# Mutating a minibinder against a Bacteroidales thioesterase domain

An exposed β-strand poses a mixed chemical problem: its backbone offers hydrogen bonds, while the side chains around it range from greasy to acidic. Our target, a thioesterase domain-containing protein from Bacteroidales, presents such a site to a 66-residue minibinder. Every structure and binding effect here comes from a structure prediction model and its rating of the interface, not from experiment.

Target sequence: MEIKPETFKATLPVQIRFNDIDALGHINNNVYFSFFDLGKTNYFEVIKPASVSWIEGMIVLAHIDVDFFSPIYYKEKIVVDTKITKLGDKSGVFLQQIRSVKNDEVKCRCESVFVTYDADTQSSMRIPDVWRSVISKYEGVEL

Starting binder: HYRLRIVFELNPSLGLSKEQMKQLLKDVKEDFPDFDLDEELKKLDNPTIRYPGGNTDIIYTETERV

Folding the sequences together gives this model.
């Protein structure tokens, strides 16, 4: 299967730990989700305005779709690539991948829908205008 | 290659009720008309498998070989 090329500006090196490995030398599935979460955290840290603090509970992930193309082994040097591809009124779409640095091989790709969430009202909220502006500027397209 | 699908990944301390989760899915449908709301609501109404993962819960997963 040919994997569609995608271009990313946000890239985070991640380190595979001994405890991340199953008996066959592959990383465990739960570790993939931890790496994707680190990618999202890094994305917001890279783009955030200096006066804004990124606090957990600002988004909820609803509907996550992960394609696993090939296993990741302990010895591989990997990065998490992250971008936002769509923005709605209260939600958006992350596209992420884990990529092997040696040969630029895409090991897996994740598309996830996020909803901006207000913990005080326990409901969805509109994406703040400043975040919408910062995300669109970072990605270089009107989302 | 194979594909994994998840309805929700969320912090359990948020304390979201099923009705609150359904409303979040409806909000997604309003933003993205091609979102399959009926399928996601059906999955949420079925028995849910939760995986302990520290600060997050995975409410439902489905694996498909592609």
């Amino acid at each position: 299967m040919e994997i569609k090329p995608e271009t990313f500006k946000a890239t985070l090196p991640v380190q595979i730990r001994f405890n991340d490995i199953d008996a066959l030398g592959h990383i465990n599935n739960n570790v993939y989700f931890s790496f994707f979460d680190l990618g999202k955290t890094n994305y917001f840290e890279v783009i955030k305005p200096a006066s804004v603090s990124w606090i957990e509970g600002m988004i909820v992930l609803a509907h996550i779709d992960v394609d696993f193309f090939s296993p990741i082994y302990y010895k591989e040097k990997i990065v998490v690539d992250t971008k936002i591809t769509k923005l709605g009124d209260k939600s958006g779409v992350f596209l992420q991948q884990i990529r092997s640095v040696k040969n630029d091989e895409v090991k897996c790709r994740c598309e996830s829908v996020f909803v901006t969430y207000d913990a005080d009202t326990q409901s969805s909220m509109r994406i703040p205008d400043v975040w919408r502006s910062v995300i669109s500027k970072y990605e270089g397209v009107e989302l | 290659h194979y594909r994994l699908r998840i309805v929700f990944e969320l912090n359990p301390s948020l304390g979201l009720s099923k009705e609150q989760m359904k409303q979040l899915l409806k909000d997604v449908k309003e933003d993205f008309p091609d979102f399959d709301l009926d399928e996601e609501l059906k999955k949420l109404d079925n028995p849910t498998i939760r995986y302990p993962g520290g600060n997050t819960d995975i409410i439902y997963t489905e694996t498909e070989r592609v």

The binder's first strand pairs with the target strand around His63 to Phe68, and its first helix lies against the neighboring surface. Each mutant is compared with the template, the best design so far.

## Tyr2 to Leu, Glu9 to Met

Tyr2, on the first strand, touches target Asn29 and Phe68. Glu9, in the following loop, pairs with the backbone of target Leu61 and sits near the target's acidic Asp37.

The mutant ranks worse. The binder shifts, Leu2 finds no lasting partner, and Met9 only grazes the target. Losing the tyrosine may loosen the strand's end.

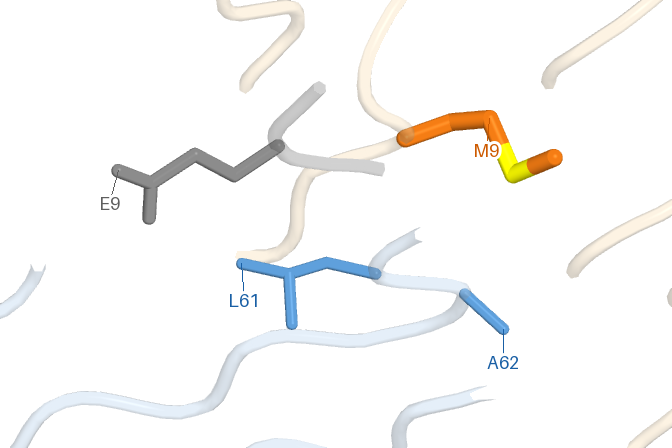
Glu9 to Met near target Leu61 and Ala62, with the old binder overlaid on the new pose (old side chain gray, new orange, target blue). These views use one predicted model apiece and draw its polar contacts as dashes; a bond that most other predictions lack is treated as absent in the text.

## Glu9 to Met, Gly15 to Lys, Gly54 to Asp

The same Glu9 mutation now accompanies changes to two loop glycines, of which only Gly15 brushes the target, at Gln122.

The predicted effect is positive, and this becomes the template. Met9 keeps the backbone bond and nestles against target Phe33 and Ile64, while Lys15 and Asp54 make no stable contact. Trading charge repulsion for hydrophobic packing is the likeliest benefit, though it is not isolated.

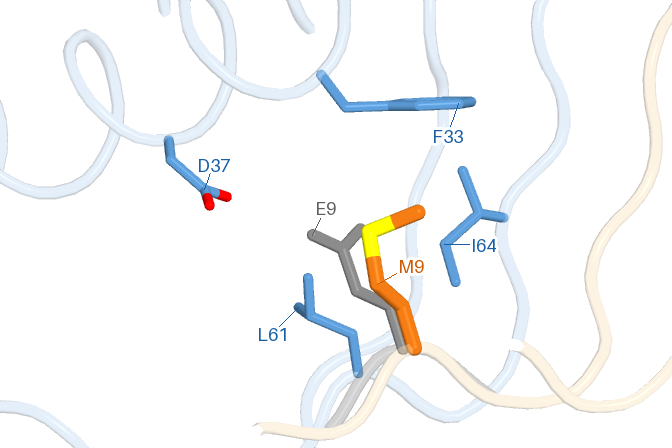
Glu9 to Met among target Phe33, Asp37, Leu61 and Ile64.

## Arg5 to Leu, Leu16 to Tyr, Gln20 to Asn

Strand residue Arg5 forms a salt bridge with target Asp65, loop residue Leu16 rests on target Tyr117, and helical Gln20 bonds to the backbone of target Gln122.

This set is predicted to impair binding greatly. All three interactions fade as the binder shifts. Leucine cannot replace a salt bridge, and tyrosine may be too bulky at position 16.

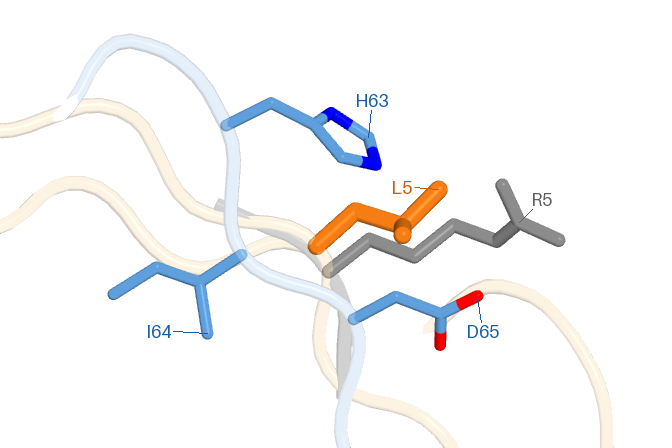
Arg5 to Leu beside target His63, Ile64 and Asp65.

## Gln20 to Asn, Leu24 to Ile, Lys43 to Arg

Gln20 reaches target Gln122, and its helix neighbor Leu24 touches target Tyr117 and Ser124. Lys43, on the second helix, has no regular partner.

The ranking hardly moves, so the template stays. Asn20 loses the hydrogen bond, Ile24 meets target Val115 and Tyr117, and Arg43 remains free. Small gains and losses may cancel.

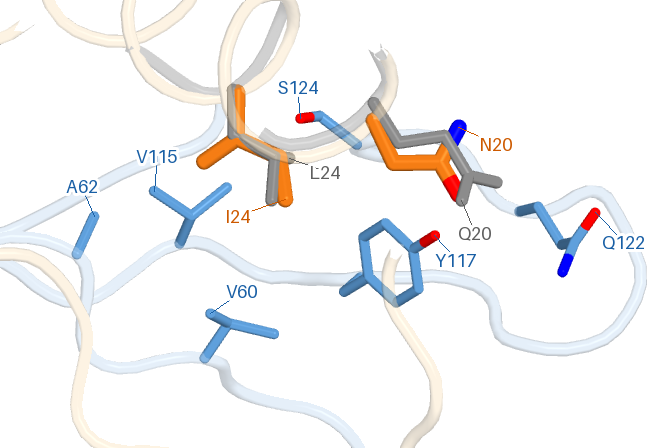
Leu24 to Ile and Gln20 to Asn near target Val115, Tyr117, Gln122 and Ser124.

## Val7 to Met, Leu14 to Met, Leu24 to Ile

Val7 pairs with the backbone of target His63, while Leu14 and Leu24 both lean on target Tyr117.

By the score, the mutant is far inferior. It docks differently, with both methionines against target Met58. Since Ile24 appears in the preceding neutral mutant, the methionines are the stronger suspects.

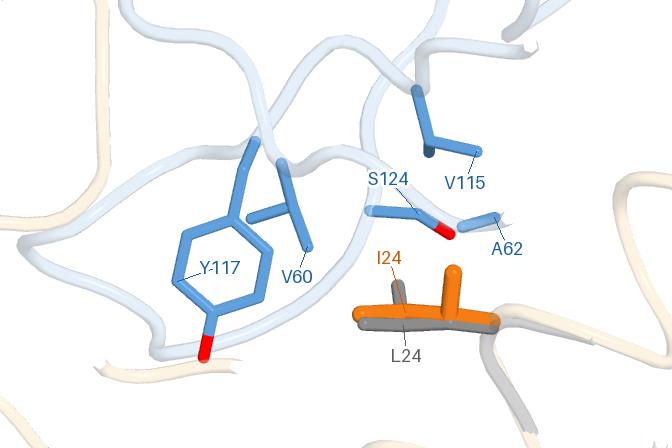
Leu24 to Ile near target Val60, Val115 and Tyr117.

## Tyr2 to Trp, Leu4 to Arg, Met9 to Arg

Between them, the three original residues cover target Phe33, Ile64 and Phe68.

These mutations are expected to reduce affinity sharply. The binder shifts, Trp2 retains only its backbone bond, and neither arginine engages target Phe33. Two charged groups probably suit this greasy patch poorly.

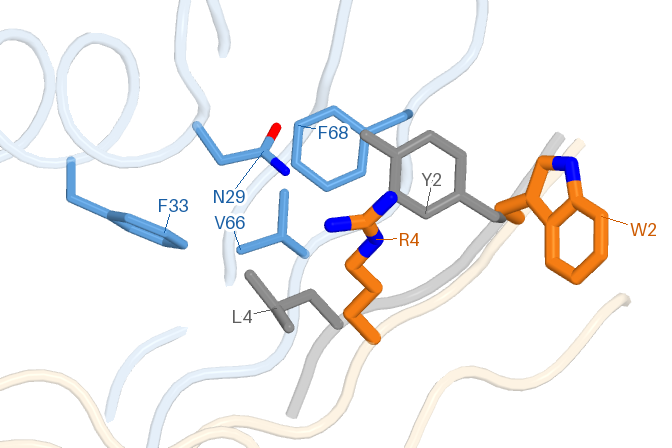
Leu4 to Arg and Tyr2 to Trp near target Asn29, Phe33, Val66 and Phe68.

## Leu10 to Glu, Asp31 to Leu, Phe32 to Ser

Leu10 skims target Val60. Asp31, ending the first helix, hydrogen-bonds to the backbone of target Asp89, Lys90 and Ser91. Next door, Phe32 lies across target residues including Gly88, Gly92 and Val93.

The mutant ranks far worse, and the binder cannot be placed reliably. Leucine cannot accept the aspartate's hydrogen bonds and serine cannot cover a ring's footprint, so an anchor is probably lost.

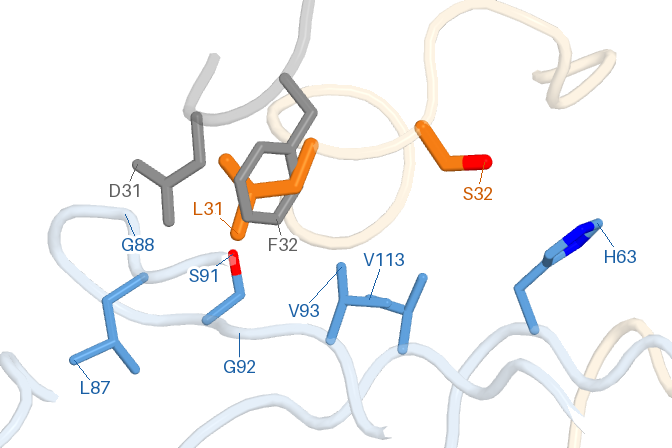
Asp31 to Leu and Phe32 to Ser, overlaid on the template's pose, near target Gly88, Ser91, Gly92 and Val93.

## Arg5 to Leu, Phe32 to Leu

Leucines replace the arginine that pairs with target Asp65 and the ring lying over target Gly88 and Gly92.

The predicted effect is strongly negative, with no trustworthy binding geometry. A flat ring may fit over glycines better than a branched chain, although the lost salt bridge could also matter.

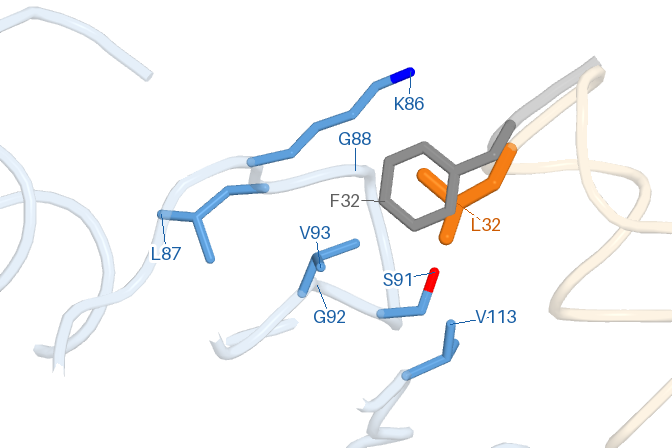
Phe32 to Leu beside target Lys86 to Gly88 and Ser91 to Val93.

## Leu4 to Gln, Leu16 to Ile, Thr61 to Ser

Leu4 contacts target Phe33 and Phe68, and Leu16 contacts target Tyr117. The binder's Thr61, on its third strand, has no steady partner.

This combination ranks much worse. In a shifted pose, Gln4 loses target Phe33, Ile16 adds target Val60, and Ser61 stays free. Packing between binder Ile6 and target Ile64 also disappears, suggesting a poorly seated strand.

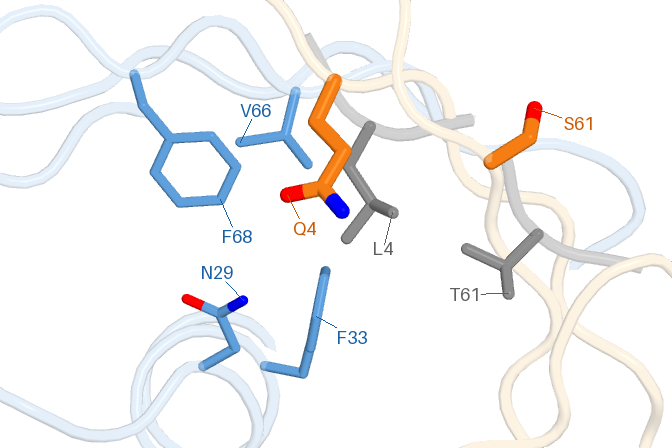
Leu4 to Gln and Thr61 to Ser, with target Asn29, Phe33, Val66 and Phe68.

## Met9 to Glu, Ser13 to Lys

Met9 sits against target Phe33 and Ile64, whereas loop residue Ser13 makes no lasting contact.

The pair is predicted to impair binding. Glu9 gives up target Phe33 and again approaches target Asp37, while Lys13 remains unengaged. This strengthens the case against an acid at position 9.

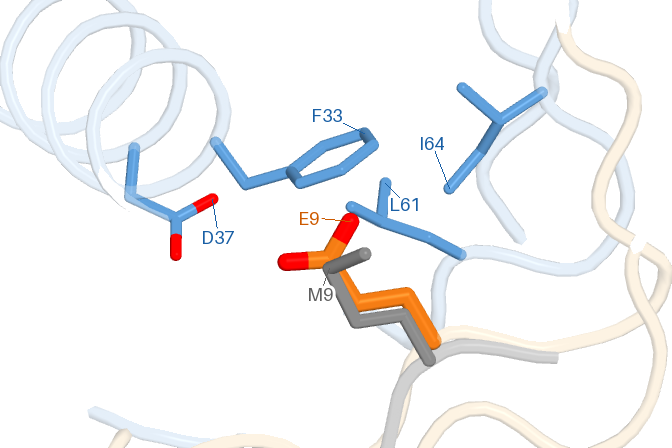
Met9 to Glu among target Phe33, Asp37, Leu61 and Ile64.

## Ser17 to Thr, Gly53 to Ser

Neither Ser17, in a loop, nor Gly53, on the second strand, consistently touches the target.

The result is far inferior by the score. The binder shifts and its first two residues lose hydrogen bonds. Neither new side chain engages the target, so the contacts do not explain why.

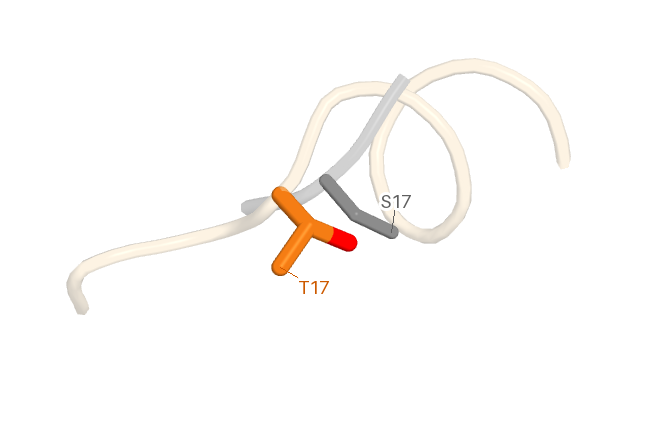
Ser17 to Thr, with no target residue near enough to draw.

## Arg5 to Tyr, Asp31 to Lys

Arg5 pairs with target Asp65, and Asp31 grips the target backbone from Asp89 to Ser91.

Affinity is expected to drop steeply, and no dependable pose emerges. Backbone NH groups welcome a carboxylate but not a lysine, making position 31 a plausible cause.

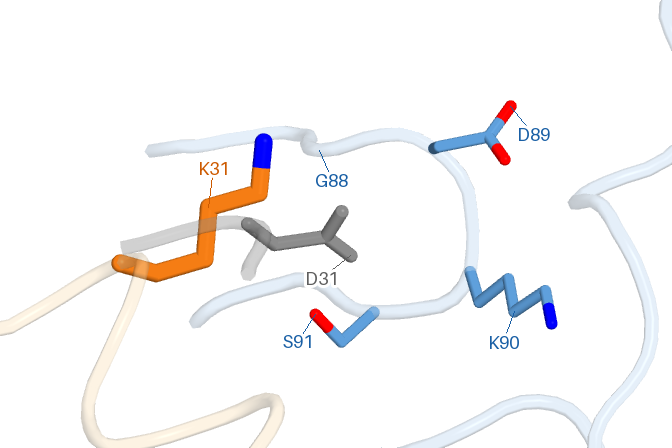
Asp31 to Lys, overlaid on the template's pose, beside target Gly88 to Ser91.

## Leu4 to Gln, Arg5 to Thr, Gly53 to Ser

Leu4 touches target Phe33 and Phe68, Arg5 bridges to target Asp65, and Gly53 lacks a partner.

The mutant ranks better and becomes the template. Gln4 holds target Phe33 while hydrogen-bonding to target Asn29, and Thr5 bonds to target Asp65. Ser53 stays free. Gln4 and Ser53 each appear in much poorer mutants, so their effects seem to depend on the accompanying mutations.

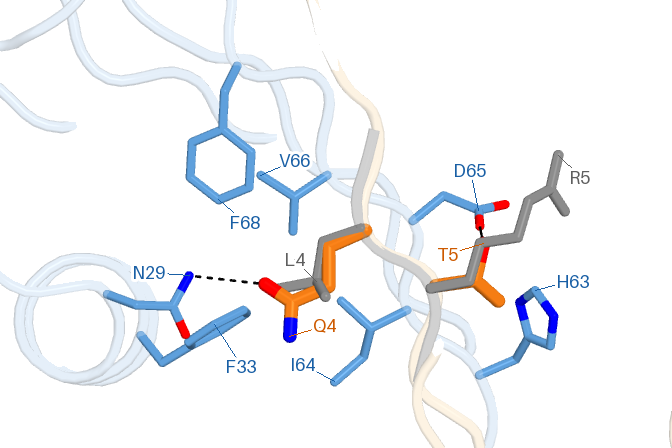
Leu4 to Gln and Arg5 to Thr near target Asn29, Phe33 and Asp65.

## Leu16 to Ser, Asp27 to Leu, Asp31 to Gly

Leu16 rests on target Tyr117. On the helix, Asp27 bonds to target Ser124 and Asp31 to the turn around target Lys90.

A large negative effect is predicted, leaving the binder's placement uncertain. None of the replacements can reproduce those interactions, and losing Asp31 is again a likely contributor.

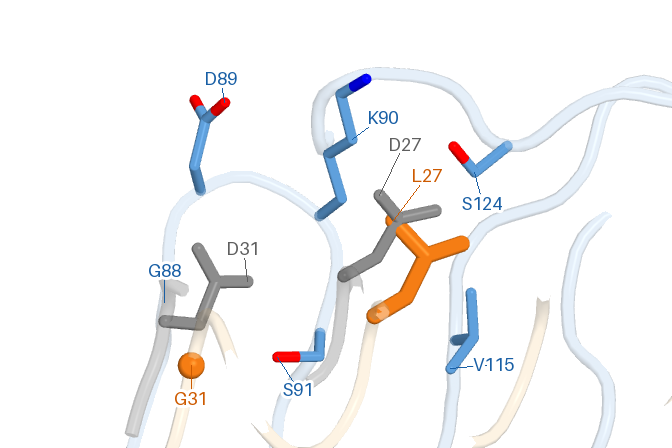
Asp31 to Gly and Asp27 to Leu near target Gly88 to Ser91 and Ser124.

## Leu10 to Tyr, Pro52 to Leu

Loop residue Leu10 lightly touches target Val60, and Pro52, on the second strand, has no stable contact.

These mutations are expected to enhance affinity, and both enter the template. Tyr10 remains peripheral, but Leu52 settles against target Asn30 and Phe33. That packing may explain the gain, perhaps helped by removing a proline from a strand.

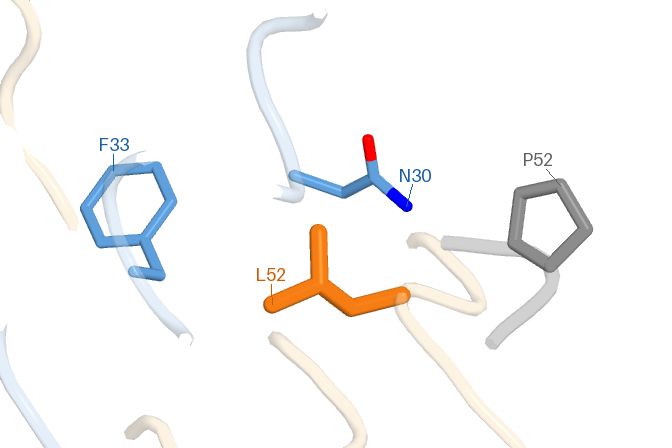
Pro52 to Leu beside target Asn30 and Phe33, with the old binder overlaid on the new pose.

## Asn11 to Pro, Gln20 to Asn, Lys26 to Ile

Of these loop and helix residues, only Gln20 holds the target, through the backbone of Gln122.

The mutant ranks worse. Asn20 keeps that bond and the other two remain unengaged, so the contacts offer no clear explanation.

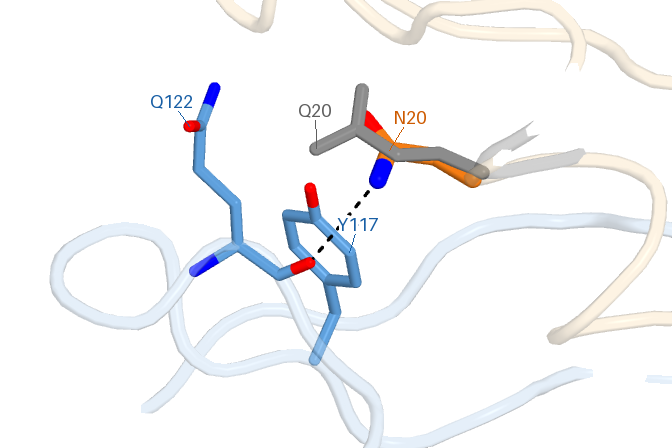
Gln20 to Asn near target Tyr117 and Gln122.

## What this target wants

The best design carries Leu4 to Gln, Arg5 to Thr, Glu9 to Met, Leu10 to Tyr, Gly15 to Lys, Pro52 to Leu, Gly53 to Ser and Gly54 to Asp. It ranks far better than the start, with a confidently predicted interface.

Final binder: HYRQTIVFMYNPSLKLSKEQMKQLLKDVKEDFPDFDLDEELKKLDNPTIRYLSDNTDIIYTETERV

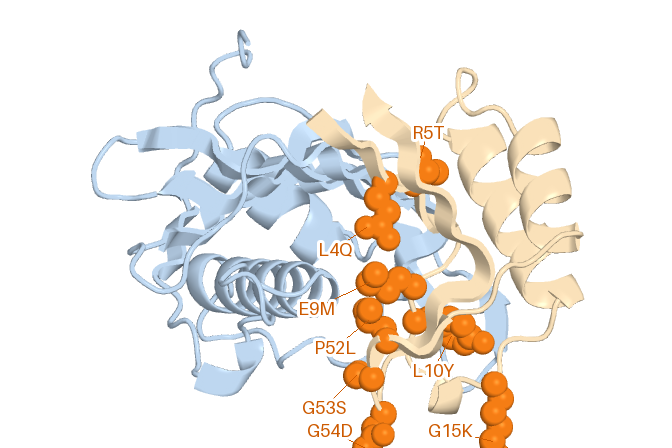
The final complex, with the target pale blue, the binder pale orange and mutated side chains as orange spheres.

The predictions favor a binder strand paired with the target backbone from Leu61 to Phe68, with hydrophobic side chains at binder positions 6, 9 and 52 gathered around target Phe33. Binder Gln4 and Thr5 together suit the polar rim formed by target Asn29 and Asp65. Aliphatic residues at binder positions 16 and 24 cover target Tyr117.

They also favor keeping the binder's Asp31 carboxylate and Phe32 ring against the target turn around Gly88 to Gly92. Every mutant altering either loses a reliable pose, although neither is changed alone. The choices to avoid, by these predictions, are disturbing that pair, placing a charge at binder position 9, and putting a large greasy side chain opposite target Asp65.